The starting design is a 126-residue nanobody that sits against the strands of a heavy metal transport/detoxification protein from Mycobacteriaceae, or possibly one domain of it. Every structure and outcome here comes from computational prediction and assessment of the interface, not from measurement.

Target sequence: MPRPASTRHQQEPEEPTLAPYPRGVYLDVRIPGRGTTESEDGSSVMSTITYAVTGMTCGHCELSVREEVSGVAGVQDVEVSATAGTLIVTSSGPVDDAQILRAVDEAGYSAVRVV

Starting binder: QVQLVESGGGPVEAGGSLRLSCAASGRTDDIFLMAWFRQAPGKEREFLSVLLWANGAASIADSVKGRFTMSRDPAKITVYLQMNGLKPEDTAVYYCAAIDKSAGKFSLEPEGFDDWGQGTQVTVSS

A model of the two together, with the target as the first chain:
């Protein structure tokens, strides 16, 4: 059937690359189709997902969460705020919520996705 | 330590809308998450939505996405559940619940919530 599109293997096979993930809910950015030129169609260029996390009261808590979540496939940037109780994950493709929640659990905390 | 009082329930016809309110009092500066659940007769409590108190960001369960939305009024320390397109299967007691700020882990299962309201009945007639 279909053969793999001629994908350019740029890299070390050991490093997993981004896997295709569903997009976020930011539907409006796609509707105009105007994303053609400023295709940064914001959300499509990168997906930003916010999670609620609490209990990060120690000096190493943010670092631990950041380290574990950064190891999840597809994650490009991680912002953690103990004060706001937020974890913001930026990716250029879809990221599995379950993997994020598990990574936070490994760091000793819990998370739930919000908008 | 947070007291929660739901209101706004009642009878409504299918296709109708209702807005539930949940006012919080007591140690409200400890609130981390607020949530809505419902429980139909003979069933377990069902998670409907959760809201991060700090900024109002919310998430809605897939089963009611598109019909229900959750929001807050920080000045009144109140969360709302706007329910549109109501159906007879939405008939249930609706509960407000809260998780306070704490160290470590939390769960969105009913057992993971620290405070609960007494519930408000919603009855959707066909």
């Amino acid at each position: 059937m279909p053969r793999p599109a001629s994908t350019r293997h740029q890299q070390e096979p050991e490093e997993p690359t981004l896997a295709p993930y569903p997009r976020g809910v930011y539907l409006d950015v796609r509707i105009p189709g105007r994303g053609t030129t400023e295709s940064e169609d914001g959300s499509s260029v990168m997906s930003t997902i916010t999670y609620a996390v609490t209990g990060m009261t120690c000096g190493h808590c943010e670092l631990s969460v950041r380290e574990e979540v950064s190891g999840v496939a597809g994650v490009q940037d991680v912002e953690v705020s103990a004060t706001a109780g937020t974890l913001i994950v930026t990716s250029s493709g879809p990221v599995d919520d379950a993997q994020i929640l598990r990574a936070v659990d490994e760091a000793g905390y819990s998370a739930v996705r919000v908008v | 330590q947070v007291q929660l009082v739901e209101s706004g329930g009642g009878p409504v016809e299918a296709g109708g809308s209702l807005r539930l309110s949940c006012a919080a009092s007591g140690r409200t500066d400890d609130i981390f998450l607020m949530a809505w659940f419902r429980q139909a007769p003979g069933k377990e409590r069902e998670f409907l939505s959760v809201l991060l108190w700090a900024n109002g960001a919310a998430s809605i369960a897939d089963s009611v996405k598109g019909r229900f939305t959750m929001s807050r009024d920080p000045a009144k320390i109140t969360v709302y559940l706007q329910m549109n397109g109501l159906k007879p299967e939405d008939t249930a007691v609706y509960y407000c619940a809260a998780i306070d700020k704490s160290a470590g882990k939390f769960s969105l299962e009913p057992e993971g919530f620290d405070d609960w309201g007494q519930g408000t009945q919603v009855t959707v007639s066909s």

Residues are numbered sequentially along each chain, with no antibody numbering scheme. The binder's Phe32, in CDR1, lies on the target's Ala52, Val53 and Thr54. In CDR2, Leu52 meets target Ala52, while Ala57 and Ser59 rest on target Val114. In CDR3, Phe106 and Leu108 together cover the target's Thr54 and Ser110 to Val112, Ser102 makes a backbone hydrogen bond with target Gly55, and Lys105 forms a salt bridge with target Asp105.

Substitutions are always in the binder. Each mutant is compared with the parent sequence, meaning the best design so far.

Do F32L, N55L and G104S together reduce the binder's affinity for the target? Phe32 covers target Ala52 to Thr54, Asn55 in CDR2 has no steady contact, and Gly104 in CDR3 only grazes the target around Thr54 and Ser110.

Prediction: No, affinity seems to increase, and this mutant becomes the parent sequence. In a shifted pose, Leu32 touches target Ala52, Thr54 and Gly85, Leu55 reaches target Thr86, and Ser104 has no steady partner. The binder's Leu33 gains target Ala52, and its Leu52 adds Thr86 and Val114. Lys105 leaves target Gly108 and Tyr109, and Phe106 loses a backbone hydrogen bond to target Ser110. Broader nonpolar packing may outweigh these losses, but no single substitution can be credited.

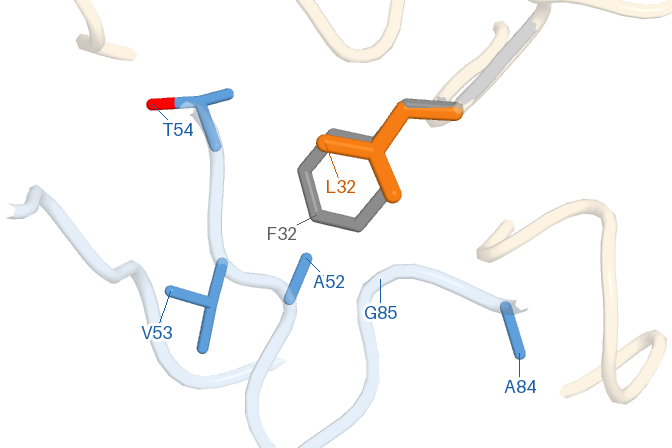
F32L near target Ala52, Thr54 and Gly85, with the old side chain gray, the new one orange and target residues blue. Only one of the repeated predictions is pictured each time, with dashes for its possible hydrogen bonds; some don't hold up in repeat predictions, and the text doesn't count them.

What does L52H do to affinity for the target? The binder's Leu52 lies against target Ala52, Thr86 and Val114.

Prediction: Lowers it sharply. The mutant has no reliable modelled placement, so its contacts cannot be described. A rigid, polar imidazole probably fits poorly among the methyl groups that surround the leucine.

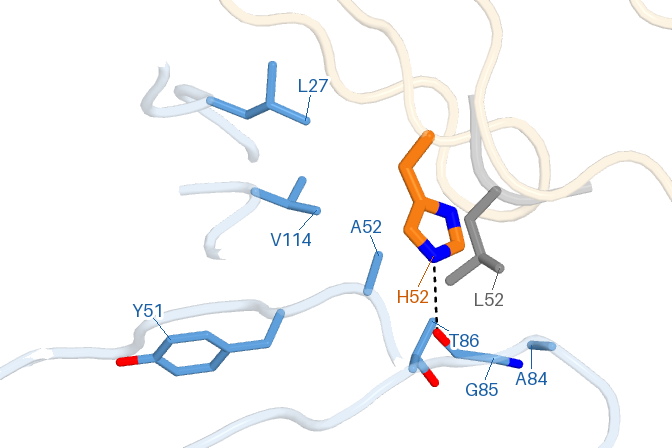
L52H beside target Ala52, Thr86 and Val114.

Does the S59G mutant lose affinity for the target? In the parent sequence, Ser59 touches target Val29 and hydrogen-bonds to the backbone of target Val114.

Prediction: Yes, affinity is lost. Gly59 only brushes Val29. Removing the hydroxyl removes the hydrogen bond, the likely cause, and glycine may also loosen this part of the binder.

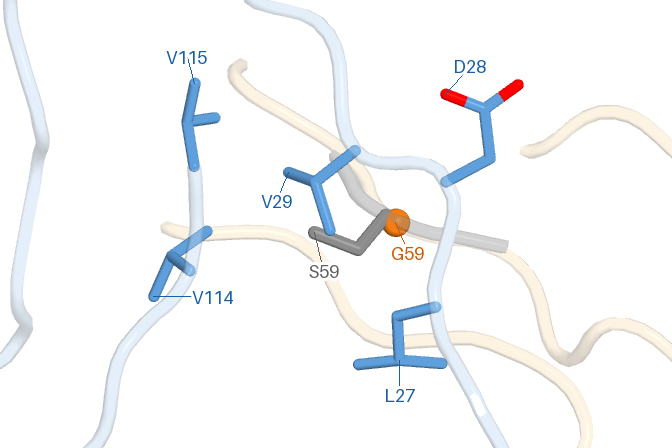
S59G with target Val29 and Val114.

Would L32I damage the interface between this binder and the target? Leu32 rests on target Ala52, Thr54 and Gly85.

Prediction: Yes, binding likely suffers. Ile32 makes only glancing contact with target Ala52, Ala84 and Gly85. As the pose moves, the backbone of the binder's Lys101 trades a hydrogen bond with target Gly55 for one with Thr54, and Phe106 regains its bond to target Ser110. Isoleucine is as large as leucine but branches nearer the backbone, which probably keeps it from settling on this surface.

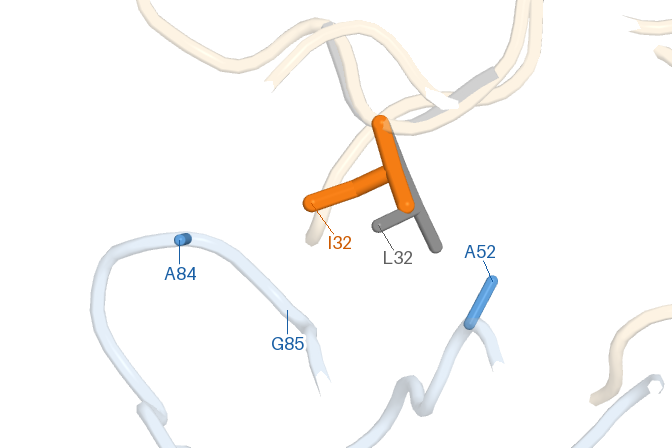
L32I near target Ala52, Ala84 and Gly85.

What would you expect F106Y to do to the strength of binding, if anything? Phe106 spans two target strands, touching Ala52 to Thr54 and Ser110 to Val112.

Prediction: Probably weaken it greatly. No dependable pose emerges. Tyrosine adds only a hydroxyl at the ring's tip, which suggests that the site lacks either room or a hydrogen-bonding partner for it.

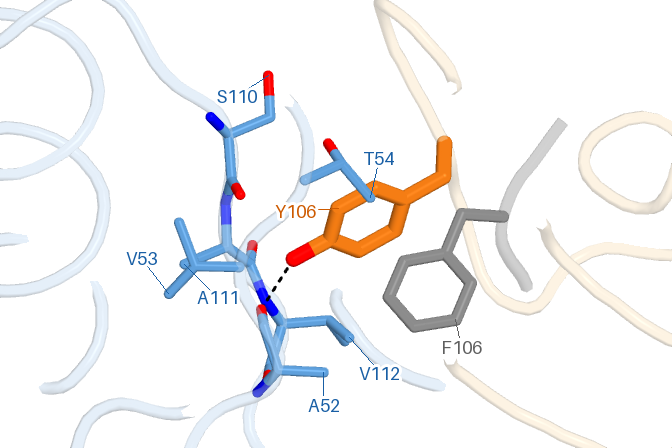
F106Y amid target Ala52 to Thr54 and Ser110 to Val112.

Does L52Y reduce the binder's affinity for the target? The parent sequence still has Leu52 against target Ala52, Thr86 and Val114.

Prediction: Yes, affinity seems to decrease steeply, and the complex cannot be modelled with confidence. Histidine and tyrosine both bring a flat ring with a polar group, so this spot appears to prefer a compact aliphatic side chain.

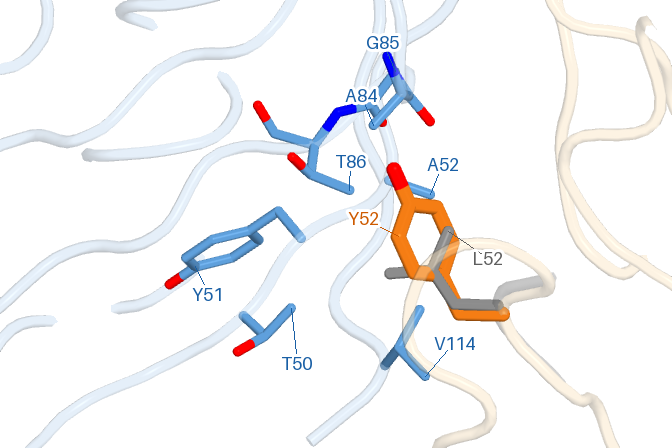
L52Y, overlaid on the parent's pose, near target Ala52, Thr86 and Val114.

What does G112D do to affinity for the target? The binder's Gly112, in CDR3, has no steady target contact.

Prediction: Raises it, and the mutant becomes the parent sequence. Asp112 has no steady contact either, but the pose shifts and the backbone of Ser104 gains a hydrogen bond to target Ser110. The effect looks indirect: replacing a flexible glycine may restrain the loop, though the contacts do not establish this.

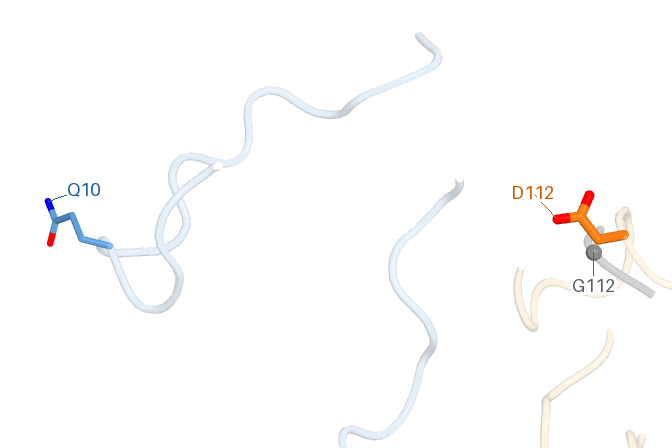
G112D with target Gln10.

Does the mutant combining S104V, K105P and F106Y lose affinity for the target? Ser104 bonds through its backbone to target Ser110, Lys105 pairs with target Asp105, and Phe106 bridges the two target strands.

Prediction: Yes, much affinity is lost, and no trustworthy pose remains. F106Y was very damaging alone and may be sufficient here. Proline also removes the charge needed for the salt bridge and constrains the backbone, but its effect and the valine's cannot be separated out.

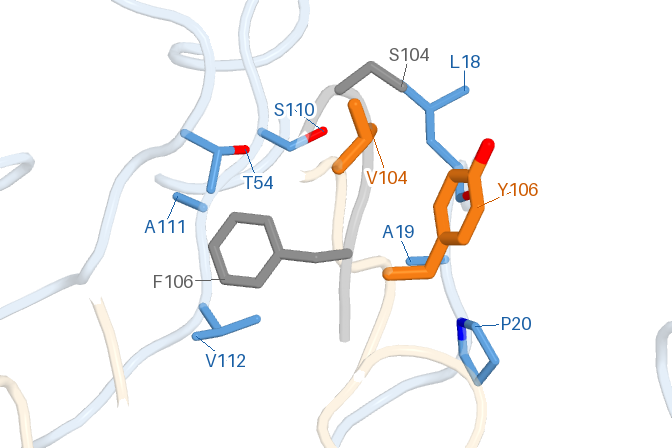
F106Y and S104V, overlaid on the parent's pose, near target Thr54 and Ser110 to Val112.

Would L32S damage the interface? Leu32 still covers target Ala52, Thr54 and Gly85.

Prediction: Yes, binding likely suffers. Ser32 scarcely reaches target Ala52, and the binder repositions. The backbones of Lys101 and Phe106 gain hydrogen bonds to target Thr54 and Ser110, respectively. However, Ala103 leaves Thr54, Ser104 loses its bond to Ser110, and Phe106 stops packing against that residue. Taken with L32I, this suggests that position 32 needs both the reach and the shape of leucine.

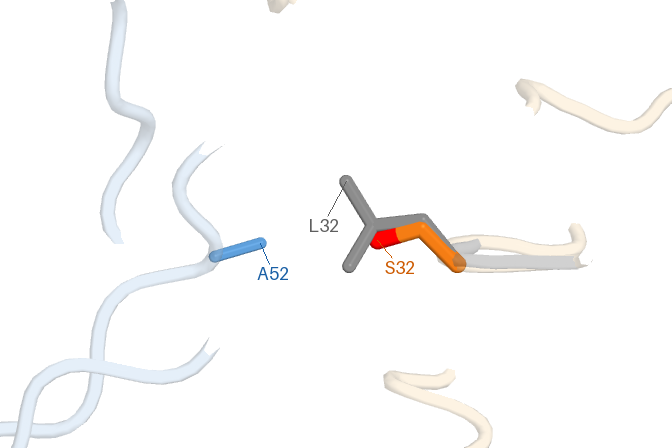
L32S beside target Ala52.

What would you expect A58T to do to the strength of binding? Ala58, in CDR2, lightly brushes target Val114 and Val115.

Prediction: Probably weaken it. Thr58 touches the same residues just as lightly, while the distant Ser104 loses its hydrogen bond to target Ser110. The added bulk gains no packing, but the local contacts do not explain the decline.

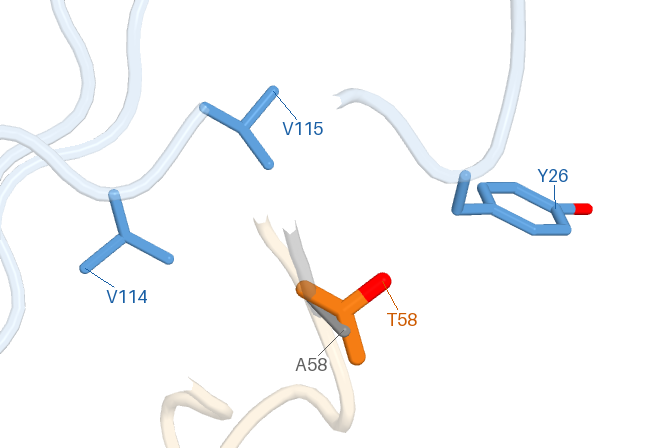
A58T near target Val114 and Val115.

Does F106V reduce the binder's affinity for the target? Phe106 lies across target Ala52 to Thr54 and Ser110 to Val112.

Prediction: No, affinity seems to increase greatly, and this mutant becomes the parent sequence. Val106 gives up target Ala52 and Val53 but keeps Thr54, Ser110, Ala111 and Val112. In the shifted pose its backbone hydrogen-bonds to Ser110, while Ser104 loses its own bond there. A small side chain that favors extended backbone may let CDR3 sit more snugly along the target strand. Crowding would also explain why tyrosine fares worse than phenylalanine.

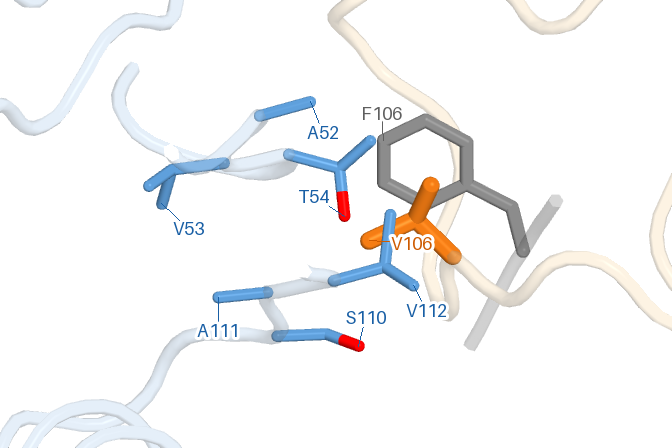
F106V among target Ala52 to Thr54 and Ser110 to Val112.

What does S104T do to affinity for the target? Ser104 now only skims target Thr54 and Ser110.

Prediction: Leaves it essentially unchanged, so the parent sequence stays. The pose moves, but Thr104 skims the same two residues. The extra methyl group presumably finds little to engage or obstruct.

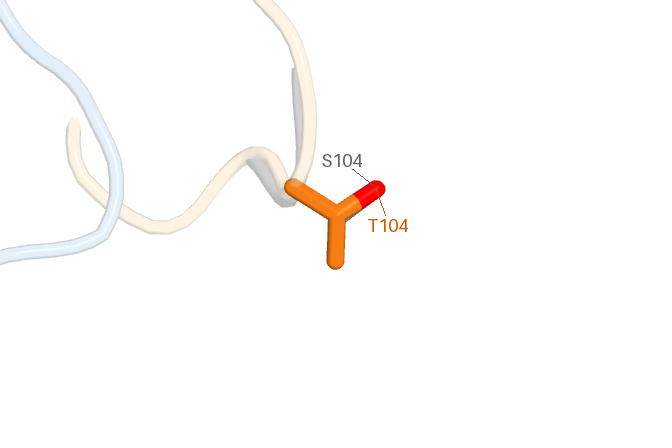
S104T, with no target residue close enough to be drawn.

Does the mutant carrying L33Y, A54K and L55A lose affinity for the target? The binder's Leu33 touches target Ala52, its Ala54 touches target Ala84, and its Leu55 touches target Thr86.

Prediction: Yes, a great deal of affinity is lost, and the binder's placement becomes uncertain. Tyrosine may crowd Ala52, lysine brings a long, charged chain to a small nonpolar contact, and alanine may fall short of Thr86. Any or all could be responsible.

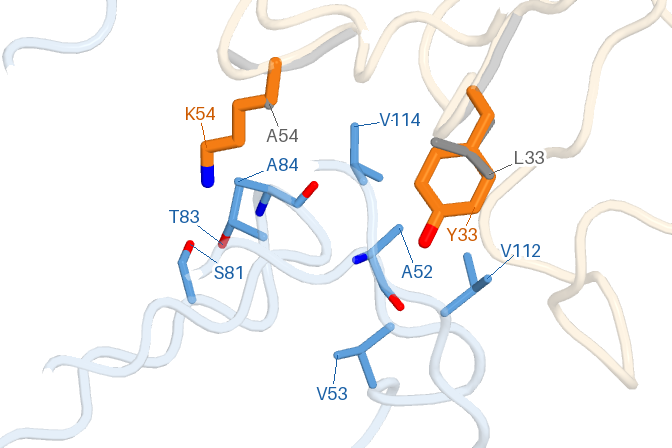
L33Y and A54K, overlaid on the parent's pose, near target Ala52, Thr83 and Ala84.

Would L32I, L55F and L108I together damage the interface? Leu32 meets target Ala52, Thr54 and Gly85, Leu55 meets target Thr86, and Leu108 meets target Val112.

Prediction: Yes, binding likely suffers badly, with no convincing pose. All three replacements are hydrophobic, so shape probably matters as well as nonpolar character. L32I was unfavorable alone in an earlier parent sequence, but the shares of the other two are unknown.

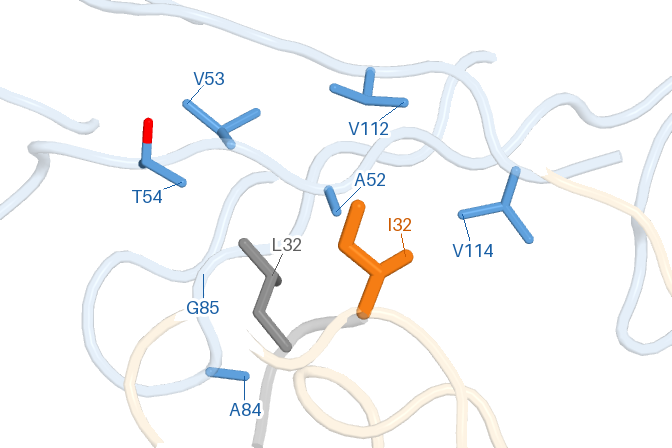
L32I near target Ala52, Thr54 and Gly85.

What would you expect G56I, S59F and S104H together to do to the strength of binding? The binder's Gly56 has no steady contact, Ser59 hydrogen-bonds to the backbone of target Val114, and Ser104 grazes target Thr54 and Ser110.

Prediction: Probably weaken it greatly. Ile56 finds no steady partner, Phe59 only brushes Val114, and His104 remains peripheral. The pose shifts, and Leu108 loses target Val112. As with S59G, the hydrogen bond from position 59 disappears, a plausible contributor, although the three substitutions cannot be judged separately.

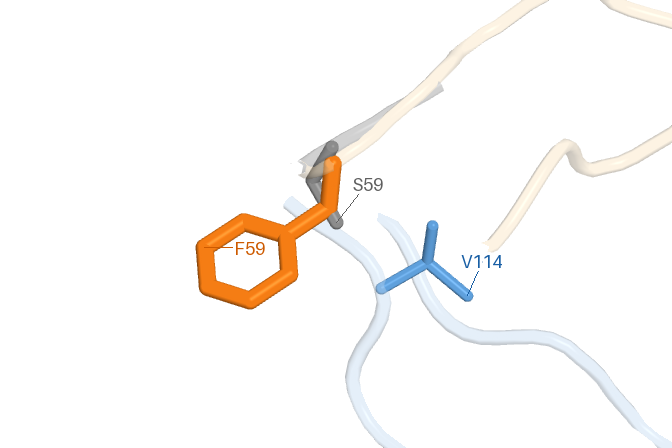
S59F beside target Val114.

The best design overall is the F106V mutant, which also carries F32L, N55L, G104S and G112D. Its modelled interface is confident, and its predicted binding is far better than that of the starting design.

Final binder: QVQLVESGGGPVEAGGSLRLSCAASGRTDDILLMAWFRQAPGKEREFLSVLLWALGAASIADSVKGRFTMSRDPAKITVYLQMNGLKPEDTAVYYCAAIDKSASKVSLEPEDFDDWGQGTQVTVSS

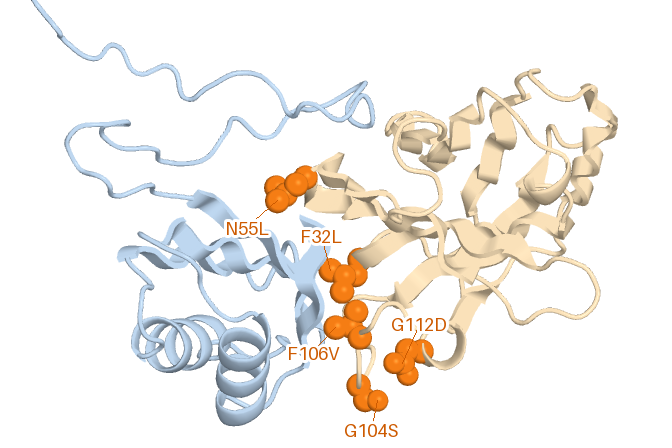
The final complex, with the target pale blue, the binder pale orange and the side chains that differ from the start as orange spheres.

For this target, the predictions favor moderate-sized aliphatic side chains over the strand surface around Ala52, Thr54, Thr86, Val112 and Val114. The best-supported choices in the binder are leucine at 32 and 52, valine at 106, and serine at 59 for its hydrogen bond to the target backbone. The binder's Leu33, Ala54, Leu55 and Leu108 complete the packing, though they are never varied alone.

CDR3 adds hydrogen bonds through its backbone, from Lys101 to target Gly55, Ala103 to target Thr54, and Val106 to target Ser110. Lys101 also reaches target Thr83 and Ala84. Aspartate is favored over glycine at binder position 112, apparently indirectly, and position 104 accepts serine or threonine.

The predictions argue against histidine or tyrosine at binder position 52, aromatic rings at 106 (especially tyrosine), isoleucine or serine at 32, threonine at 58, and loss of the hydroxyl at 59. On this surface, a close fit appears to count for more than side-chain size.